Designing a minibinder against a DUF1818 family protein

Let's begin with the surface the binder covers. Our target, a DUF1818 family protein from Synechococcus sp. RSCCF101, presents a beta strand rich in glutamate and leucine, with a loop leading into it and a helix alongside.

Here is the target: MTSRSGRVIVEEGPGWRFSLDRTRETHALLLAGEDWAAEFTLQEGHDLARAAADLEREWSRCSANLMPEEELCLELERGELWVQLEGCRQQRTLRFVLTPAQPGRRGVEGAWHGAATRALMASLRLLRQGALTDAGGVDASPV

And here is our starting binder, 80 residues long: GVRIRFYSDDGRIIAVVDASDPASARRIAEELLERREKYRQIILRFPDGDRRYEIRYTFDPDGNLISRLRITRRRRPRSR

Computed backbone of the complex, before any changes:
Amino acid sequence: MTSRSGRVIVEEGPGWRFSLDRTRETHALLLAGEDWAAEFTLQEGHDLARAAADLEREWSRCSANLMPEEELCLELERGELWVQLEGCRQQRTLRFVLTPAQPGRRGVEGAWHGAATRALMASLRLLRQGALTDAGGVDASPV
Amino acid sequence: GVRIRFYSDDGRIIAVVDASDPASARRIAEELLERREKYRQIILRFPDGDRRYEIRYTFDPDGNLISRLRITRRRRPRSR
């Protein structure tokens, strides 16, 4: 239920949370799983969203021939980001590790499971498409 | 064995190399990259019935590696 200010966009459910506050100067995005939470810059969020989209596309291509007893594991390394999408047709886990190149900065890692993966990826899709910005977003470049 | 396919920027296969195992395939791929040929993708794939692995390297037009995708397919063990 949206009410007073549109300042913070929150989407959440069992095992996941996605919070976006574009008024913050740096880390506008908070992502959380079942037992972890971390702040991300908007650029880091877009990088994750694009990687997840790439993995979803490859998943669709590879899963066409996936037998019920088979599991599929897709791992993508790109820049500072490692992302993994693994599981079977009905249940998938999305994992990531973000390793900043700058000395002294701590890495961030996390995972989502099952239905949380599906929901979180839907929110990342909206972020990538600019649908969570104030009427149009800044993301114009697809991959 | 492992089969390595090298693709040009227009998507055509320009070289195919067969290796006995993944370590040999990696070494051969690295040697071919030293020839300064520009490839859009290098795909390492086991060609026989056990097609459990694929690794795809993607390059920018200057030949720098921009991403690596690893695809693994496994069977879950049956209970008895």

Every structure and binding outcome here is a prediction, with no experiment behind it.

The binder's fifth strand pairs with the target's strand through backbone hydrogen bonds, while side chains from its fourth and fifth strands reach the target's helix. Each trial alters the best binder so far, which we'll call the current lead.

The first trial combines L69K and R70E. Once they are introduced, the predicted interaction weakens sharply. Originally, L69 rests against target E58 and L76, and R70 pairs its backbone with target E75. The variant has no reliable pose. A charge in a packed site could be responsible, as could an acid beside target E75, and this trial cannot separate them.

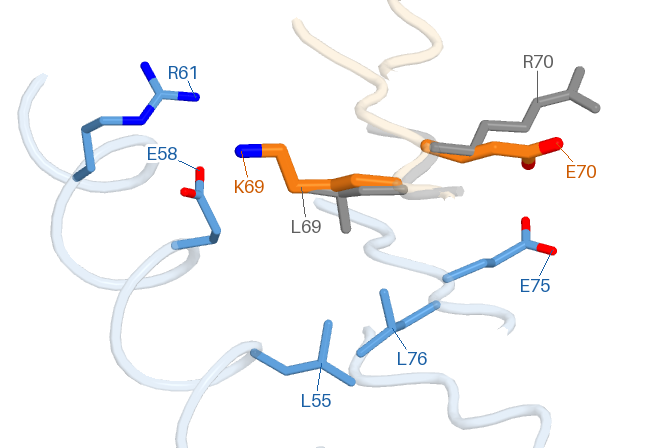
L69K and R70E laid onto the earlier pose near target E58, E75 and L76, with old side chains gray, new ones orange and target residues blue. Each close-up shows one of several predicted models, with close polar atoms joined by dashes; some don't hold up in repeat predictions, and the text doesn't count them.

Next come R68K and R75P, and predicted affinity is retained. K68 keeps the backbone bond to target E77 and still touches it, though the salt bridge goes. Position 75 only grazes the target either way. Elsewhere, binder R74 gains a salt bridge to target E86, perhaps compensating. Neither change is kept.

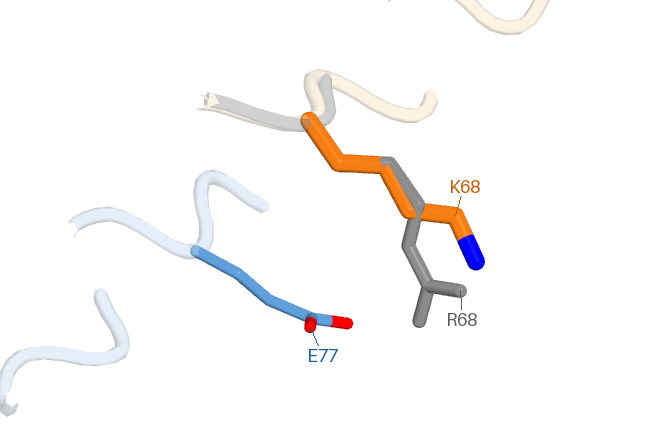
R68K beside target E77.

The L69T variant's predicted binding underperforms the current lead. Threonine is shorter and more polar than leucine, so it probably fills the space by target E58 and L76 poorly, though the variant cannot be placed with confidence.

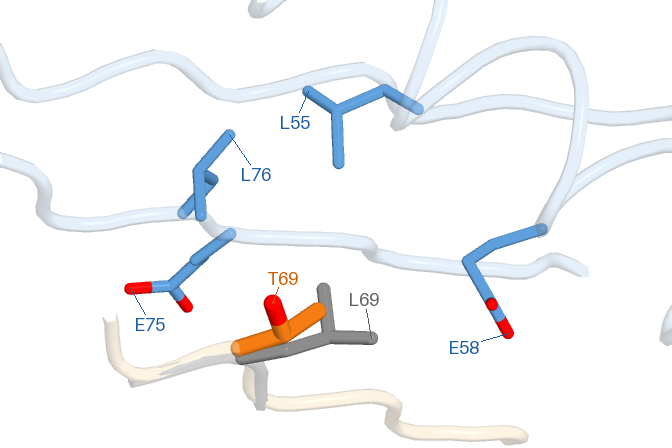
L69T among target L55, E58, E75 and L76.

With I71L, the modelled interaction keeps its strength. Leucine nestles against target C62 and L74 just as isoleucine does, suggesting that either hydrophobic shape fits. We stay with isoleucine.

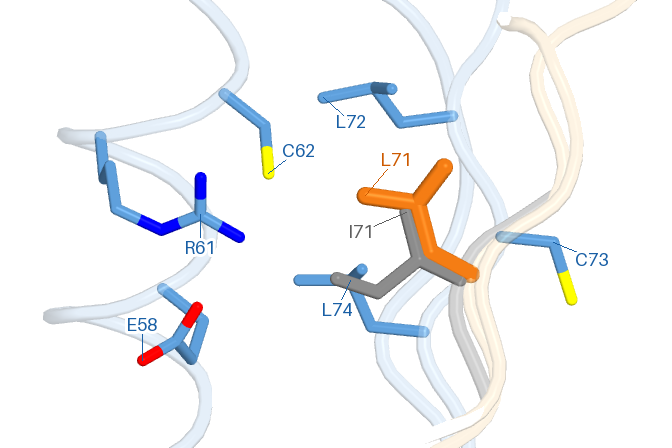
I71L near target C62, L72 and L74.

What R70V does to predicted binding is improve it. Both residues make the same backbone bond to target E75, so that contact doesn't explain the gain. Valine favors beta structure and may steady the pairing strand. This variant becomes the current lead.

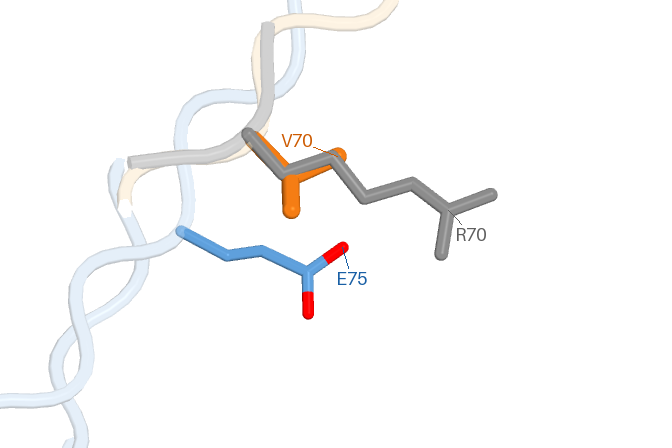
R70V beside target E75.

Now take L69K alone: the computed verdict is a severely impaired binder. Leucine's fit against target E58 and L76 gives way to an uncertain pose, presumably because this site resists a charge. The lysine could therefore account for the first trial's result without R70E.

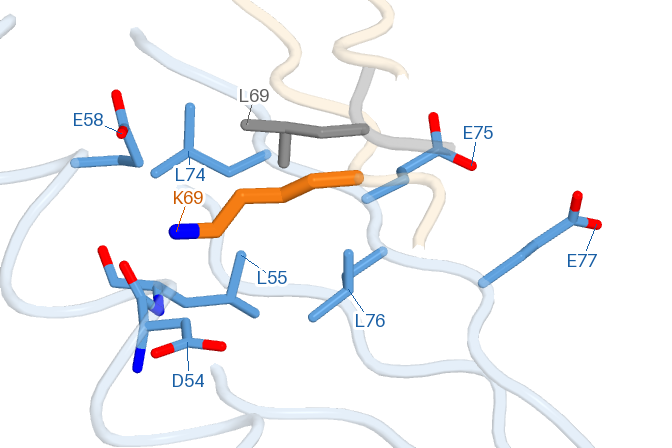
L69K laid onto the earlier pose, among target L55, E58, L74 and L76.

Once R52K and T72I are introduced, the predicted interaction stays much the same. Neither residue at position 52 holds a lasting contact here. I72 keeps the backbone bond to target C73 and adds side-chain contact with it, to no evident benefit. Both changes are set aside.

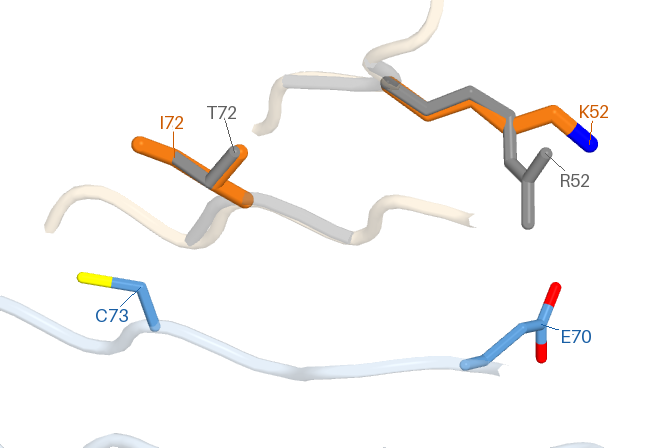
T72I and R52K with target E70 and C73.

For R76F, expected affinity holds level. In the binder's loop, R76 bonds to the backbones of target P68 and E69 and lies against target E69, E71 and C88. Phenylalanine retains only the backbone bond to target E69 and the contact with target E71, so the rest appears dispensable. The current lead stands.

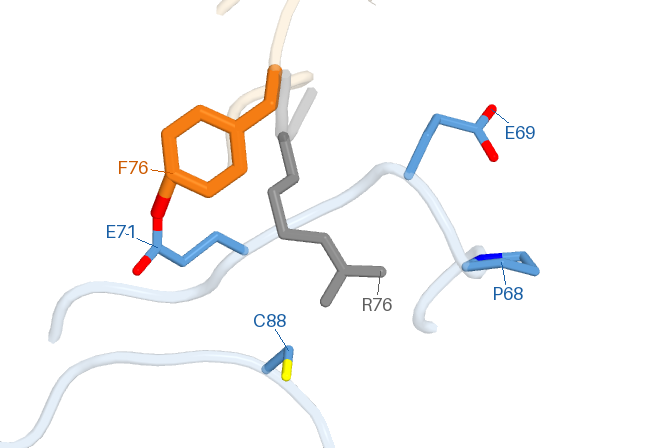
R76F among target P68, E69, E71 and C88.

The variant with R68A and R76Q underperforms the current lead in predicted binding. A68 still pairs with the backbone of target E77 but cannot form the salt bridge. Q76 merely brushes target E69, losing even the backbone bond that phenylalanine preserved. Either loss, or both, may matter.

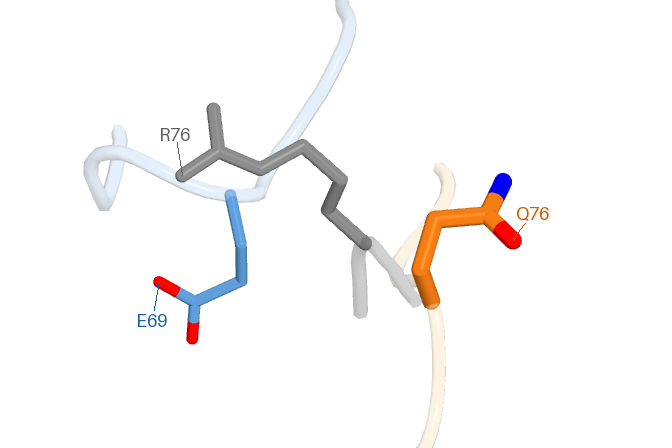
R76Q near target E69, with the old binder laid onto the new pose.

With R73D, the modelled interaction loses a great deal of strength. R73 bonds to the backbone of target C62 and leans on target L66, E70 and L72. With aspartate, no dependable pose emerges. A short acid is probably ill suited to sitting among leucines and a glutamate.

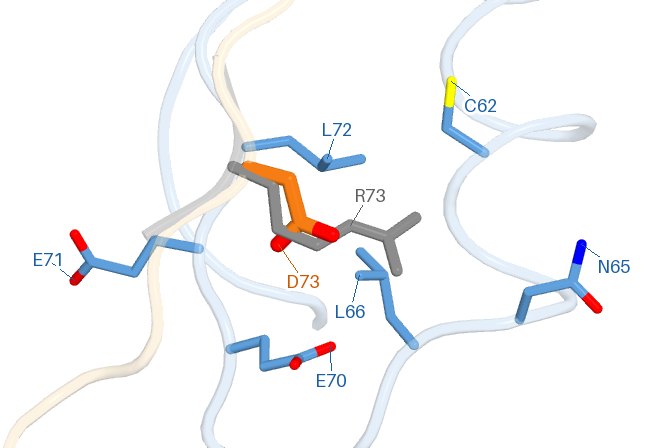
R73D among target C62, L66, E70 and L72.

What does R76A do to predicted binding? Essentially nothing. Alanine gives up all of arginine's contacts except the backbone bond to target E69, strengthening the case that this side chain contributes little. We keep the current lead.

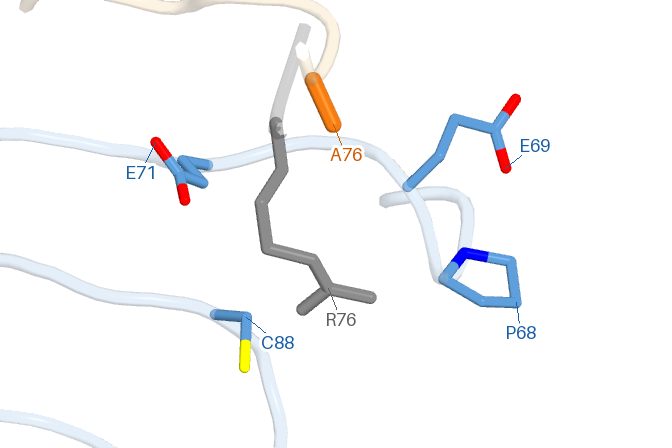
R76A with target P68, E69, E71 and C88.

For R56E, the computed verdict is a weaker binder. R56, on the binder's fourth strand, forms a salt bridge with target E58 while sitting near target R61. Glutamate removes that meeting of positive charges but turns the bridge into a meeting of negative ones, apparently a poor trade.

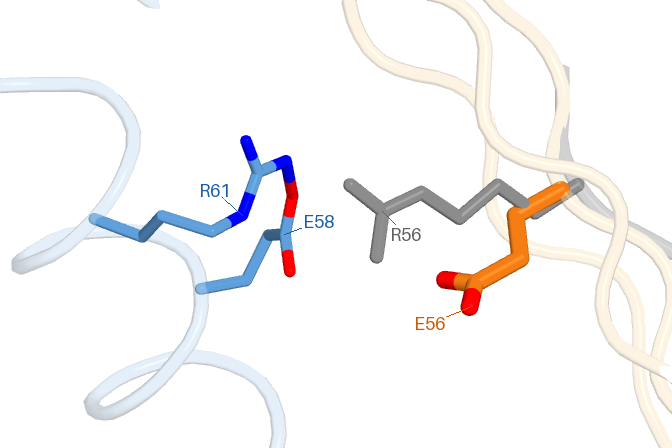
R56E near target E58 and R61.

Once R56V and R74D go in together, the predicted interaction weakens. V56 makes no sustained contact, so the bridge to target E58 is gone. D74 keeps its backbone bond to target E71 but loses the salt bridge that R74 makes there in the current lead. Binder R75 also loses its bridge to target E69. Reduced charge pairing is a plausible cause, though we can't apportion it between the changes.

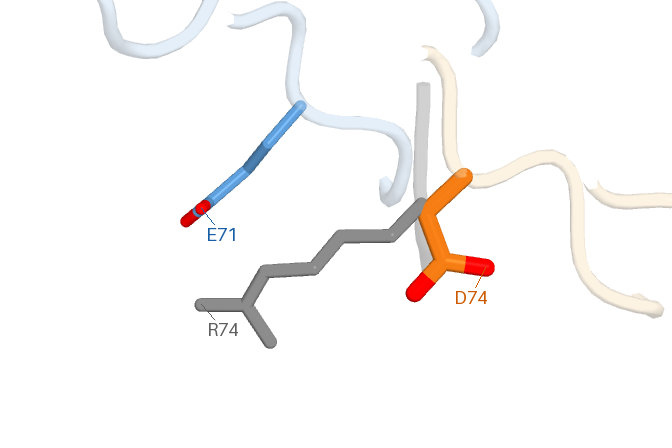
R74D beside target E71.

With S67N, expected affinity is retained. Serine, on the binder's fifth strand, touches target R78, whereas asparagine hydrogen-bonds to it and reaches target L76. The new contacts bring no clear advantage, and serine stays.

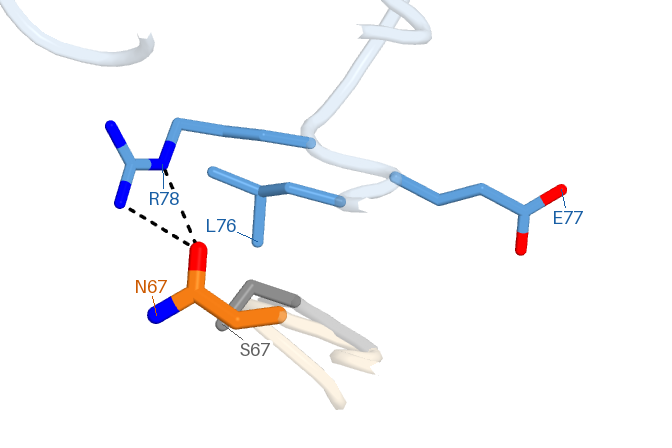
S67N near target L76, E77 and R78.

The variant carrying R3T and R73V far outperforms the current lead in predicted binding, and both changes are carried forward. Position 3, on the binder's first strand, has no persistent target contact before or after. V73 still touches target E70 but gives up the bond to target C62 and the contacts with target L66 and L72, so the contacts don't explain the gain. Valine may favor the strand's shape, but so may threonine, and neither change is tested alone.

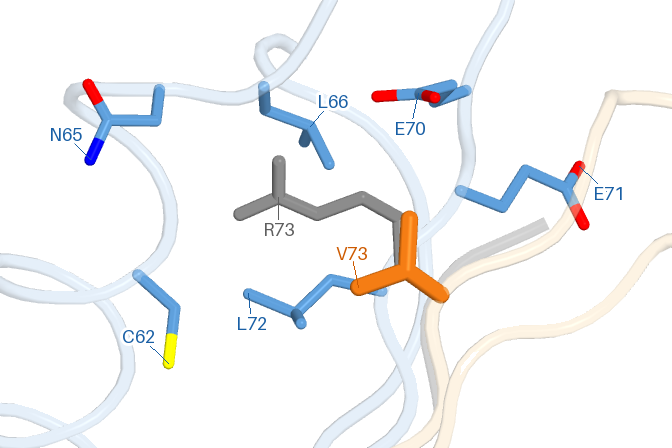
R73V among target C62, L66, E70 and L72.

With L69V and R74K, the modelled interaction loses much of its strength. V69 reaches target L76 but no longer target E58. K74 keeps the backbone bond to target E71, while its salt bridge moves to target E86. The earlier results at position 69 make the shorter valine the likelier cause, although lysine may contribute.

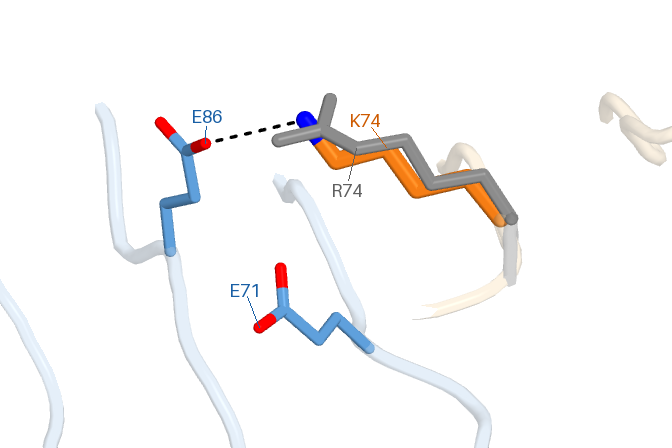
R74K with target E71 and E86.

The best design overall therefore carries R3T, R70V and R73V. It is predicted to bind far better than the start, with a confidently modelled interface.

Here is its sequence: GVTIRFYSDDGRIIAVVDASDPASARRIAEELLERREKYRQIILRFPDGDRRYEIRYTFDPDGNLISRLVITVRRRPRSR

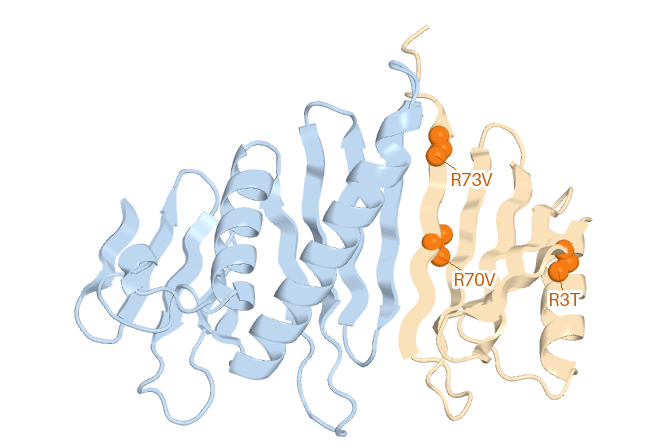
The final complex, with the target pale blue, the binder pale orange, and the side chains changed by R3T, R70V and R73V as orange spheres.

So what does this target want? The predictions favor a binder strand whose positions 68, 70, 72 and 74 pair with the backbones of target E77, E75, C73 and E71, with position 76 continuing onto target E69. They favor hydrophobic side chains between the target's strand and helix: leucine at binder position 69, and isoleucine or leucine at 71. Valine suits position 70, and also 73, at least alongside T3.

Around that core, they favor positive charges facing the target's glutamates. Binder R56 against target E58 has the most direct support, while the evidence for binder R68 and R74 comes from paired changes. Binder positions 67, 72 and 76 allow some freedom. The things to avoid are a shorter or charged side chain at 69, and an acid at 56, 73 or, less certainly, 74.